Tuning an antibody Fv against a Roseobacteraceae DUF1272 protein

The starting design is an antibody Fv that rests its three heavy chain (HC) CDR loops on a DUF1272 domain-containing protein from Roseobacteraceae, with the light chain (LC) at the edge of the contact. Structures and effects here all come from computational prediction, and none has been confirmed by experiment.

Target sequence: MLTLHPNCEICDADLPPETDQARICTYECTYCASCAEAVLKGVCPNCGGNIVPRPIRPKGAWRSGTGLENHPASTTRRHNKYSVEDRKALSDKLKDRPAQDR

Starting design: VH: QVQLVQSGAEVKKPGASVKVSCKASGYTLTRYFLNWVRQATGQGLEWMGGMHLNVGLTGYAQKFQGRVTMTTNTAISTAYMELSSLRSEDTAVYYCVRTKISYGRGISSGWSDPWGQGTLVTVSS VL: QSVLTQPPSASGTPGQRVTISCSGSSSIFEKHAISWYQQLPGTAPKLLIYSDNKRASGVPDRFSGSKSGTSASLAIGGLQSEDEADYYCAAFEFSEKPVWVFGGGTRLTVL

This is the structural model for those sequences.
Amino acid sequence: MLTLHPNCEICDADLPPETDQARICTYECTYCASCAEAVLKGVCPNCGGNIVPRPIRPKGAWRSGTGLENHPASTTRRHNKYSVEDRKALSDKLKDRPAQDR
Amino acid sequence: QVQLVQSGAEVKKPGASVKVSCKASGYTLTRYFLNWVRQATGQGLEWMGGMHLNVGLTGYAQKFQGRVTMTTNTAISTAYMELSSLRSEDTAVYYCVRTKISYGRGISSGWSDPWGQGTLVTVSS
Amino acid sequence: QSVLTQPPSASGTPGQRVTISCSGSSSIFEKHAISWYQQLPGTAPKLLIYSDNKRASGVPDRFSGSKSGTSASLAIGGLQSEDEADYYCAAFEFSEKPVWVFGGGTRLTVL
Repeated sequence: MLTLHPNCEICDADLPPETDQARICTYECTYCASCAEAVLKGVCPNCGGNIVPRPIRPKGAWRSGTGLENHPASTTRRHNKYSVEDRKALSDKLKDRPAQDR
Repeated sequence: QVQLVQSGAEVKKPGASVKVSCKASGYTLTRYFLNWVRQATGQGLEWMGGMHLNVGLTGYAQKFQGRVTMTTNTAISTAYMELSSLRSEDTAVYYCVRTKISYGRGISSGWSDPWGQGTLVTVSS
Repeated sequence: QSVLTQPPSASGTPGQRVTISCSGSSSIFEKHAISWYQQLPGTAPKLLIYSDNKRASGVPDRFSGSKSGTSASLAIGGLQSEDEADYYCAAFEFSEKPVWVFGGGTRLTVL
């Protein structure tokens, strides 16, 4: 199940479940749209994969056992461990390569 | 308990420099924006510059570009603001502030909490 | 240059409701929420309201914020003598570099 992480791993901005500004990689590393675009250049510093809009989990259970009321967002904050230089190096290597060719 | 504790008041002569320290406790300094704001007596708040170490970003207000430098010593959780070529109009209380961000539906929200207690810098001949 | 405009002063009597306005460009108000700060004489500013209308921890519910169009308001109900202070609105812009935009401040007098 997709974990809704509470914050951008680069700038620590809050990313509540209802935001349209959250972005994720295939391993669910979570970034704000500004960091994903301007800082990371569409390259996850953890896996090198592309970064896409995070789906929004509905508040209510439109089907039994679904929604935030049954599956709340995570409250565990996470932070990227790579230096500015390490992130830039990976982004420069991969940003111009289509995600399916990485 | 999140706190910002600043260095003590300073008296400087015109042309000198001042370096104000800001020690963070209760949070990780590199994970948030840290901003510097000053206030001359009877005047409003004036943003000087800010930084975010994890983002790798530093910005200065154009008015202070070339005179202000903001640095950190992360080992002791301390930020510094240095202002050079001091003039009498630089007499003010200098604050460091932590800035938090949240993203809503297409908008961003930033707010400063906590504020340091302030450091009075007096520039007199 | 982005500017937030506040009246320089406001006044009220104990028990009254007072509002303090903050106006600015559509580029600020469409993209950024407003925060409000109280500065008591001789002290550092203190966060009152963030994200347009959310009270900071420990702030009484007689303080409230709102935003509509290119204007934001801080309302203080049940005015008390300890509310005599300077009040600032602000927005934080973050794109290529950080920028704080502060209003000029409003000095509230309790008569």

Numbering runs sequentially along each chain. CDR-H3 lies along the target's short strand at Asp12 to Asp14, pairing backbone to backbone, and continues to Thr19 and Asp20. CDR-H2 covers target Ile10 and Cys11 and reaches Arg87, while CDR-H1 meets target Asp12 and His79. This design is the current lead until another outscores it.

The first design puts tyrosine in place of HC His52, serine in place of HC Gly56 and glutamate in place of HC Gly104. His52 packs on target Cys11 and hydrogen bonds to its backbone, Gly56 grazes Val84, and the Gly104 backbone bonds to Thr19. The design scores far below the lead. It yields no reliable pose, so the damage cannot be traced to any one mutation.

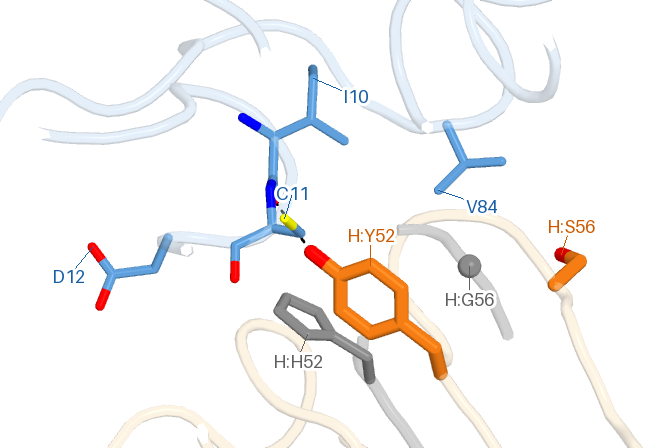
Tyrosine in place of HC His52 and serine in place of HC Gly56 near target Ile10, Cys11, Asp12 and Val84, with old side chains gray, new ones orange and target residues blue. Throughout, dashed lines are the polar contacts of just the one model drawn; the text goes by what most predictions agree on, which may be fewer bonds.

Next come leucine in place of HC His52, threonine in place of HC Tyr103 and serine in place of HC Gly104. Besides the Cys11 and Thr19 contacts, this involves the Tyr103 ring, which lies against target Ala13, Leu15, Gln21 and Cys32. The predicted effect is strongly negative. Again the complex has no trustworthy arrangement, plausibly because leucine cannot make histidine's hydrogen bond and threonine cannot cover the ring's patch.

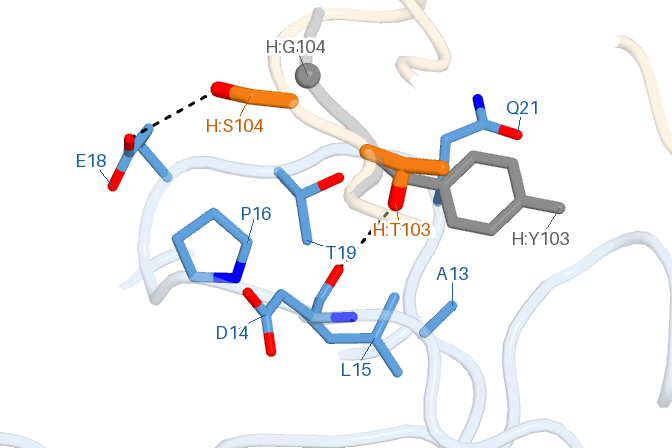
Threonine in place of HC Tyr103 and serine in place of HC Gly104, with target Ala13 to Pro16, Glu18, Thr19 and Gln21.

Another design has glutamine in place of HC Ile101, which packs on target Ala13 and pairs with the Asp14 backbone, and serine in place of HC Arg105, which skims Glu18 and Asp20. It scores level with the lead. Gln101 keeps both contacts, Ser105 stays peripheral, and LC Phe94 settles against target Ser34. Backbone pairing needs no particular side chain, which probably explains the tolerance at 101.

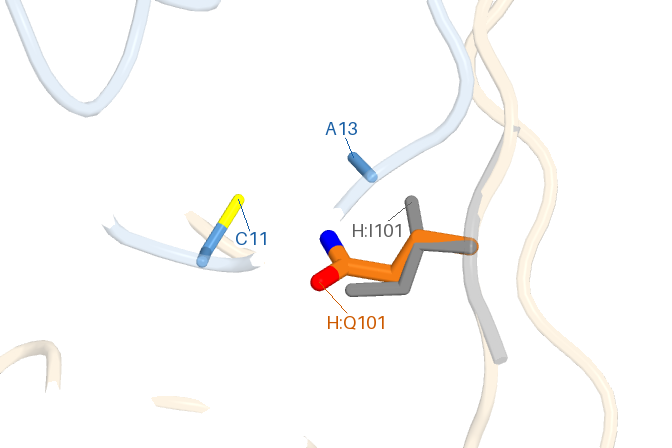
Glutamine in place of HC Ile101, beside target Cys11 and Ala13.

Asparagine in place of HC Arg31, which packs on and bonds to target His79, is combined with tryptophan in place of HC His52 at Cys11 and leucine in place of HC Ile101 at Ala13. This is expected to reduce affinity sharply. Leu101 preserves the contacts, but Asn31 loses His79, and Trp52 touches Cys11 without the hydrogen bond. Those losses seem to outweigh new contacts from HC Tyr103 and LC Phe94 to target Ser34.

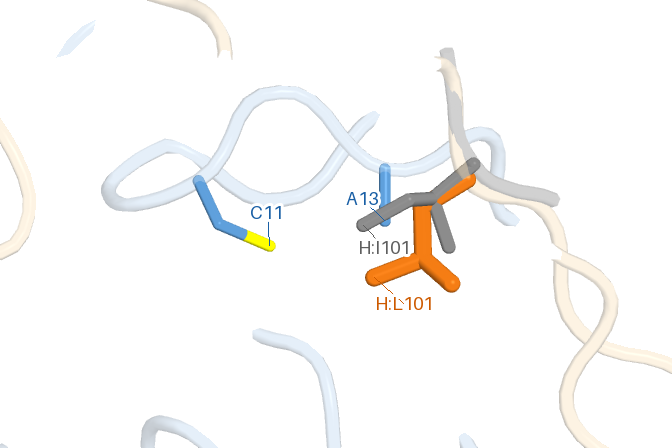
Leucine in place of HC Ile101, beside target Cys11 and Ala13.

The next design uses phenylalanine in place of HC His52 at target Cys11, leucine in place of HC Gly56 and tyrosine in place of LC Phe94, the latter two only brushing Val84 and Ser34 respectively. It is inferior by the score. Phe52 packs on Cys11 but cannot hydrogen bond, Leu56 packs on Val84, and Tyr94 finds no stable partner. HC Val55 moves from target Ile10 and Cys11 to Val39, and HC Asn54 gains hydrogen bonds. A ring alone seems a poor substitute for histidine, though the loop shift clouds the comparison.

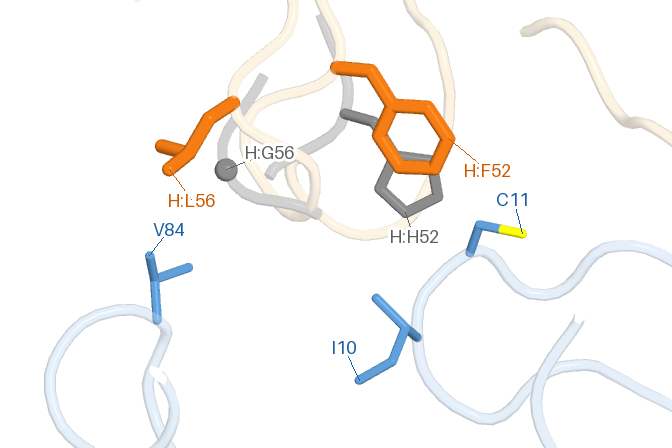
Phenylalanine in place of HC His52 and leucine in place of HC Gly56, with target Ile10, Cys11 and Val84.

Alanine in place of HC Arg31, glycine in place of HC Ser102 and asparagine in place of HC Tyr103 alter the His79 contact, a light touch on target Asp14 and Pro16, and the ring's patch around Leu15. The set is predicted to diminish binding greatly. None of the new residues holds a lasting contact, so shortening the side chains probably gives up too much interface.

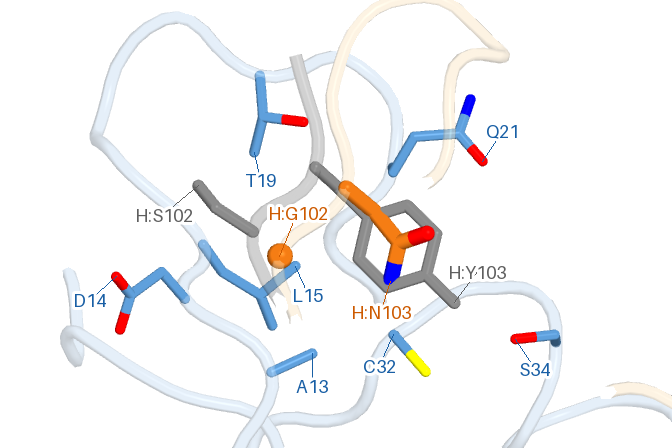
Asparagine in place of HC Tyr103 and glycine in place of HC Ser102, with target Ala13 to Leu15, Thr19, Gln21, Cys32 and Ser34.

Now tyrosine goes in place of HC Asn54, whose backbone bonds to target Arg87, with alanine in place of HC Ile101 at Ala13 and leucine in place of HC Arg105 near Glu18. The design scores below the lead. Ala101 and Leu105 keep the old contacts, and Tyr54 packs on target Ile10, Asn80, Val84 and Arg87, bonding to Asn80 and the Tyr82 backbone. Yet the hydrogen bonds from HC Tyr32 to Asp12, HC Val55 to Arg87 and HC Tyr103 to Thr19 disappear. The bulky ring may gain locally while unsettling the wider fit.

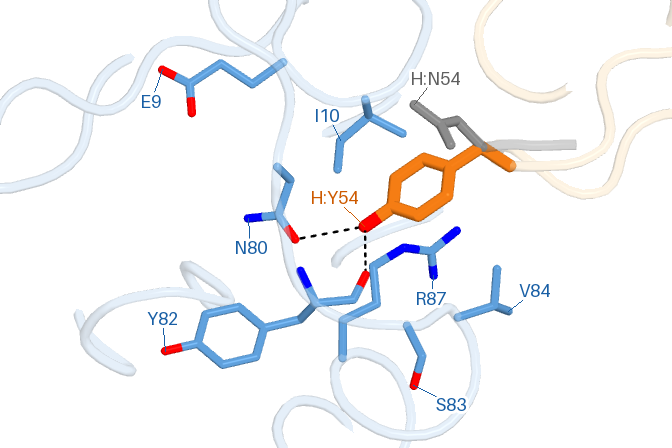
Tyrosine in place of HC Asn54, among target Ile10, Asn80, Tyr82, Val84 and Arg87.

Histidine in place of HC Arg105 and leucine in place of LC Phe94 change residues that only graze the target, at Glu18 and Asp20 and at Ser34 respectively. The predicted effect is neutral. His105 packs on Glu18 while Leu94 loses touch, apparently a minor exchange at the rim.

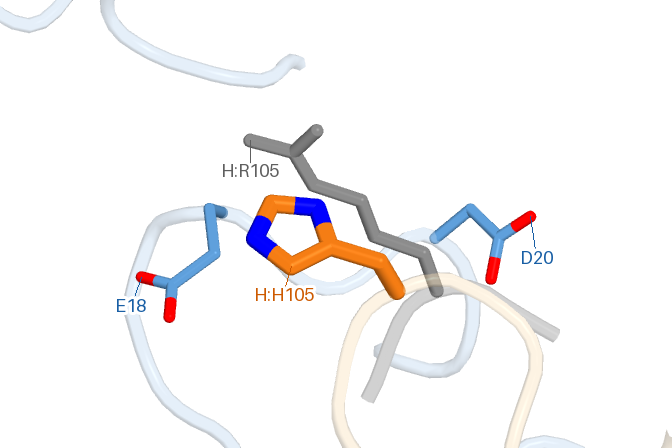
Histidine in place of HC Arg105, near target Glu18 and Asp20.

The following design takes valine in place of HC Gly56 near target Val84, tyrosine in place of HC Ile101 at Ala13, and asparagine in place of HC Tyr103 on the Leu15 patch. By the score it is markedly inferior. Val56 packs on Val84 and Tyr101 keeps the old contacts. Asn103 retains the backbone bonds to Asp14 and Thr19 but none of the packing, suggesting that the ring itself matters.

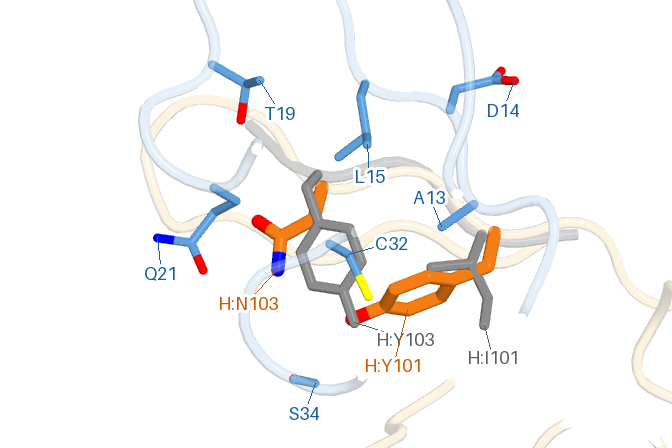
Asparagine in place of HC Tyr103 and tyrosine in place of HC Ile101, with target Ala13 to Leu15, Thr19, Gln21, Cys32 and Ser34.

Leucine in place of HC Asn54 comes with tryptophan in place of HC Val55. Both old residues bond to target Arg87 through the backbone, and Val55 also packs on Ile10 and Cys11. Predicted binding is about unchanged. Leu54 makes only glancing contact, and Trp55 lies across target Cys11, Ser34 and Cys35. HC His52 leaves Cys11 while HC Arg31 moves onto target Ile10 to Asp12, so the new arrangement may repay what it displaces.

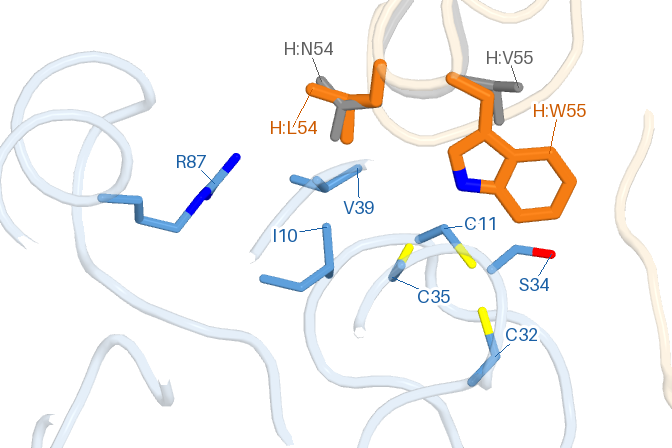
Tryptophan in place of HC Val55 and leucine in place of HC Asn54, with the old binder laid onto the new pose near target Ile10, Cys11, Ser34, Cys35 and Arg87.

Then come leucine in place of HC Val55, on target Ile10 and Cys11, and phenylalanine in place of HC Tyr103, on the Leu15 patch. The pair is expected to reduce affinity. Phe103 keeps all the tyrosine's contacts, and Leu55 packs as before but loses the backbone bond to Arg87. That loss or the missing hydroxyl could matter, but the contacts do not settle it.

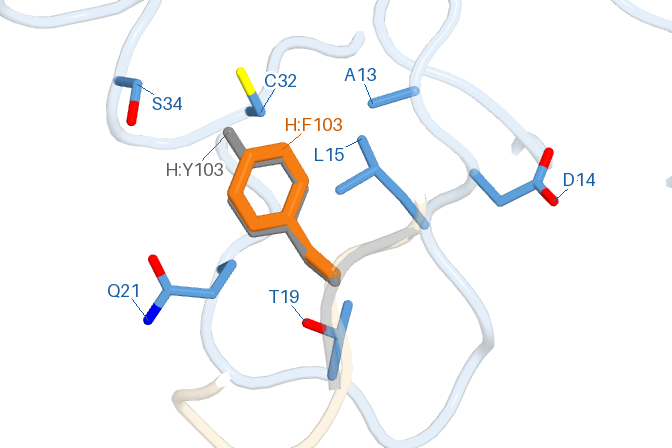
Phenylalanine in place of HC Tyr103, with target Ala13, Leu15, Gln21 and Cys32 among its neighbours.

Asparagine in place of HC Leu53 and glycine in place of HC Ser102 affect slight contacts with target Val84 and with Asp14 and Pro16. The score hardly moves. Both positions stay marginal, while HC Ile101 gains Cys11 and HC Tyr103 loses its bond to Thr19. Since Gly102 is tolerated here, it probably did not drive the earlier drop with Ala31 and Asn103.

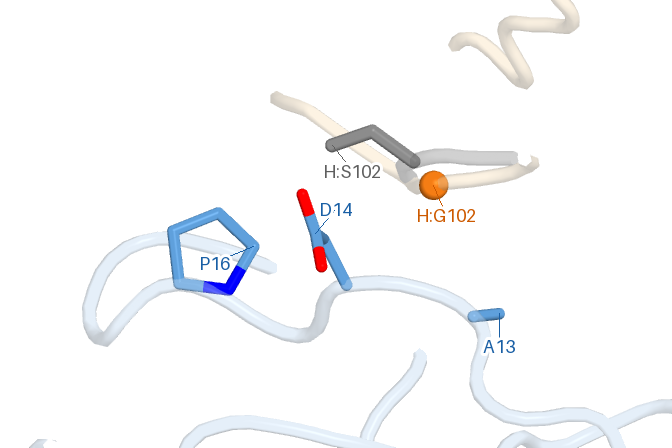
Glycine in place of HC Ser102, near target Ala13, Asp14 and Pro16.

Arginine in place of HC Asn54, next to target Arg87, is paired with aspartate in place of HC Arg105, next to Glu18 and Asp20. The predicted effect is negative. Arg54 bonds to the target Asn80 backbone but brings positive charge close to Arg87, and Asp105 brings negative charge close to Glu18. Repulsion at either site is a likely cause.

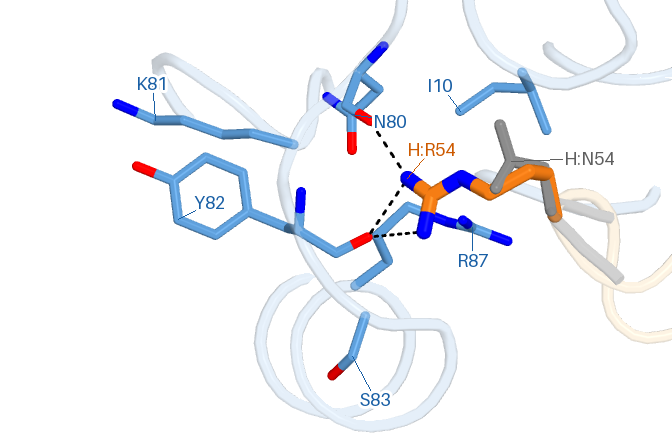
Arginine in place of HC Asn54, with target Ile10, Asn80 to Ser83 and Arg87.

Alanine in place of HC Val55, which touches target Ile10, Cys11 and Arg87, now joins glutamine in place of HC Ile101 at Ala13 and serine in place of HC Arg105 near Glu18. This design scores above the lead and replaces it, with all three mutations carried forward. Gln101 and Ser105 were neutral as a pair, which points to Ala55. The alanine makes little contact itself, and HC Tyr103 loses its Thr19 bond, but HC Leu57 now packs on target Val39, and LC Phe94 packs on Ser34 and bonds to it through the backbone. The smaller side chain may let its neighbours settle against this helix.

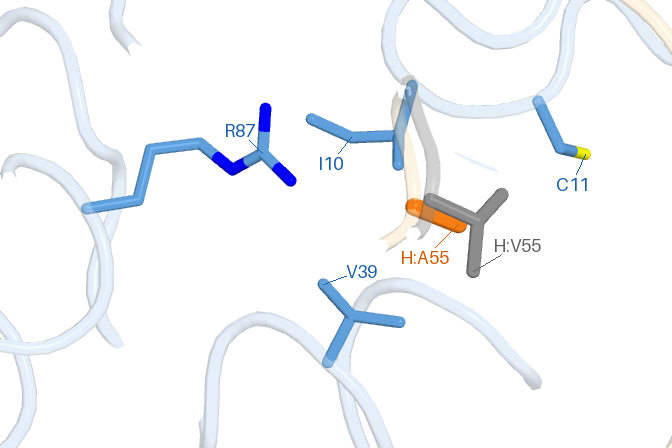
Alanine in place of HC Val55, near target Ile10, Cys11, Val39 and Arg87.

On that background come serine in place of HC Thr30, proline in place of HC Leu53 and leucine in place of LC Glu93. Only Leu53 reaches the target, brushing Val84. The combination is predicted to boost binding and becomes the current lead. The new residues are just as remote, and although HC Tyr32 picks up packing on target Asp12, the contacts do little to explain the gain. Proline may stiffen CDR-H2, but no mutation can be singled out.

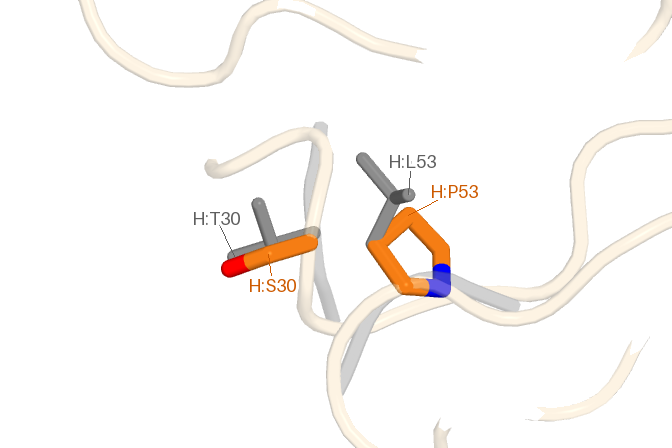
Proline in place of HC Leu53 and serine in place of HC Thr30, with no target residue near enough to draw.

Serine in place of HC Tyr32, which packs on and bonds to target Asp12, is tried with lysine in place of LC Ser95, which skims Ser34 and Ala38. The design is superior by the score, and both mutations pass into the lead. Ser32 gives up Asp12, HC Ser102 eases off Asp14, and Lys95 remains peripheral, but LC Glu96 now packs on target Ala38. The Fv may be leaning further toward the helix, though which mutation helps is unresolved.

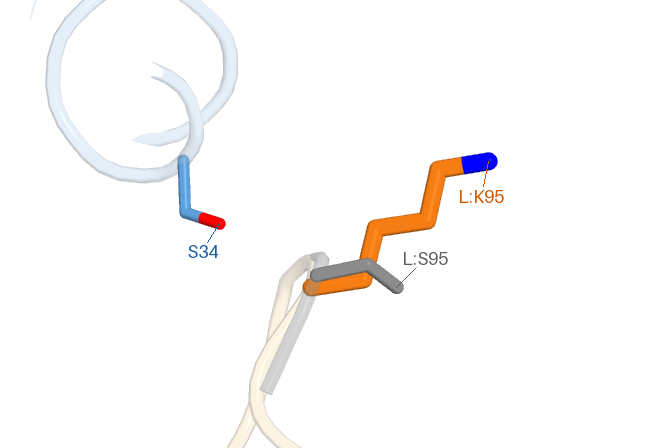
Lysine in place of LC Ser95, near target Ser34.

Phenylalanine in place of HC Leu57, which packs on target Val39, is combined with serine in place of HC Gly104, whose backbone bonds to Thr19. The design scores about even, and the lead stays. Phe57 spreads over target Cys35, Ala38 and Val39, and Ser104 bonds to Glu18 instead. Meanwhile LC Phe94 loses its Ser34 bond and Cys35 packing, and LC Glu96 leaves Ala38. The two chains seem to compete for the same helical surface.

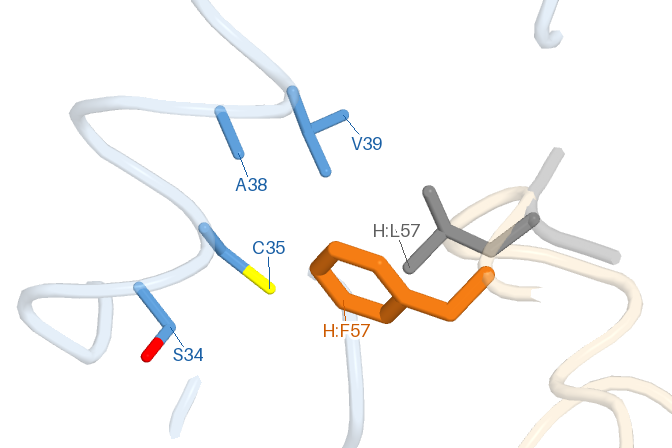
Phenylalanine in place of HC Leu57, against target Ser34, Cys35, Ala38 and Val39.

The best design overall therefore carries HC Ser30, Ser32, Pro53, Ala55, Gln101 and Ser105 with LC Leu93 and Lys95. It scores far above the start, and its interface is predicted with confidence.

Final design: VH: QVQLVQSGAEVKKPGASVKVSCKASGYTLSRSFLNWVRQATGQGLEWMGGMHPNAGLTGYAQKFQGRVTMTTNTAISTAYMELSSLRSEDTAVYYCVRTKQSYGSGISSGWSDPWGQGTLVTVSS VL: QSVLTQPPSASGTPGQRVTISCSGSSSIFEKHAISWYQQLPGTAPKLLIYSDNKRASGVPDRFSGSKSGTSASLAIGGLQSEDEADYYCAAFLFKEKPVWVFGGGTRLTVL

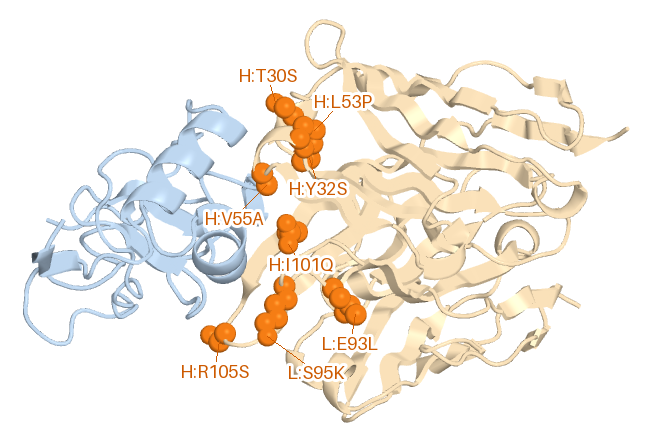
The whole final complex, with the target pale blue, the binder pale orange and side chains that differ from the start as orange spheres.

The predictions favor a binder whose CDR-H3 pairs with the target Asp14 backbone at HC 101 and 103, with tyrosine at 103 covering Ala13, Leu15, Gln21 and Cys32, and the backbones of HC Gly104 and Gly106 bonding to Thr19 and Asp20. They favor histidine at HC 52, which both packs on and bonds to Cys11, asparagine at HC 54 between Ile10 and Arg87, and arginine at HC 31 against His79, although these were only ever changed alongside other residues. Alanine at HC 55 is favored, with HC Leu57, LC Phe94 and LC Glu96 sharing the target surface from Ser34 to Val39. Glutamine serves at HC 101, serine or histidine at HC 105, and the HC Tyr32 contact with Asp12 appears dispensable. The changes to avoid, by these predictions, are small polar residues at HC 103, replacements for HC His52, and like charges beside target Arg87 or Glu18.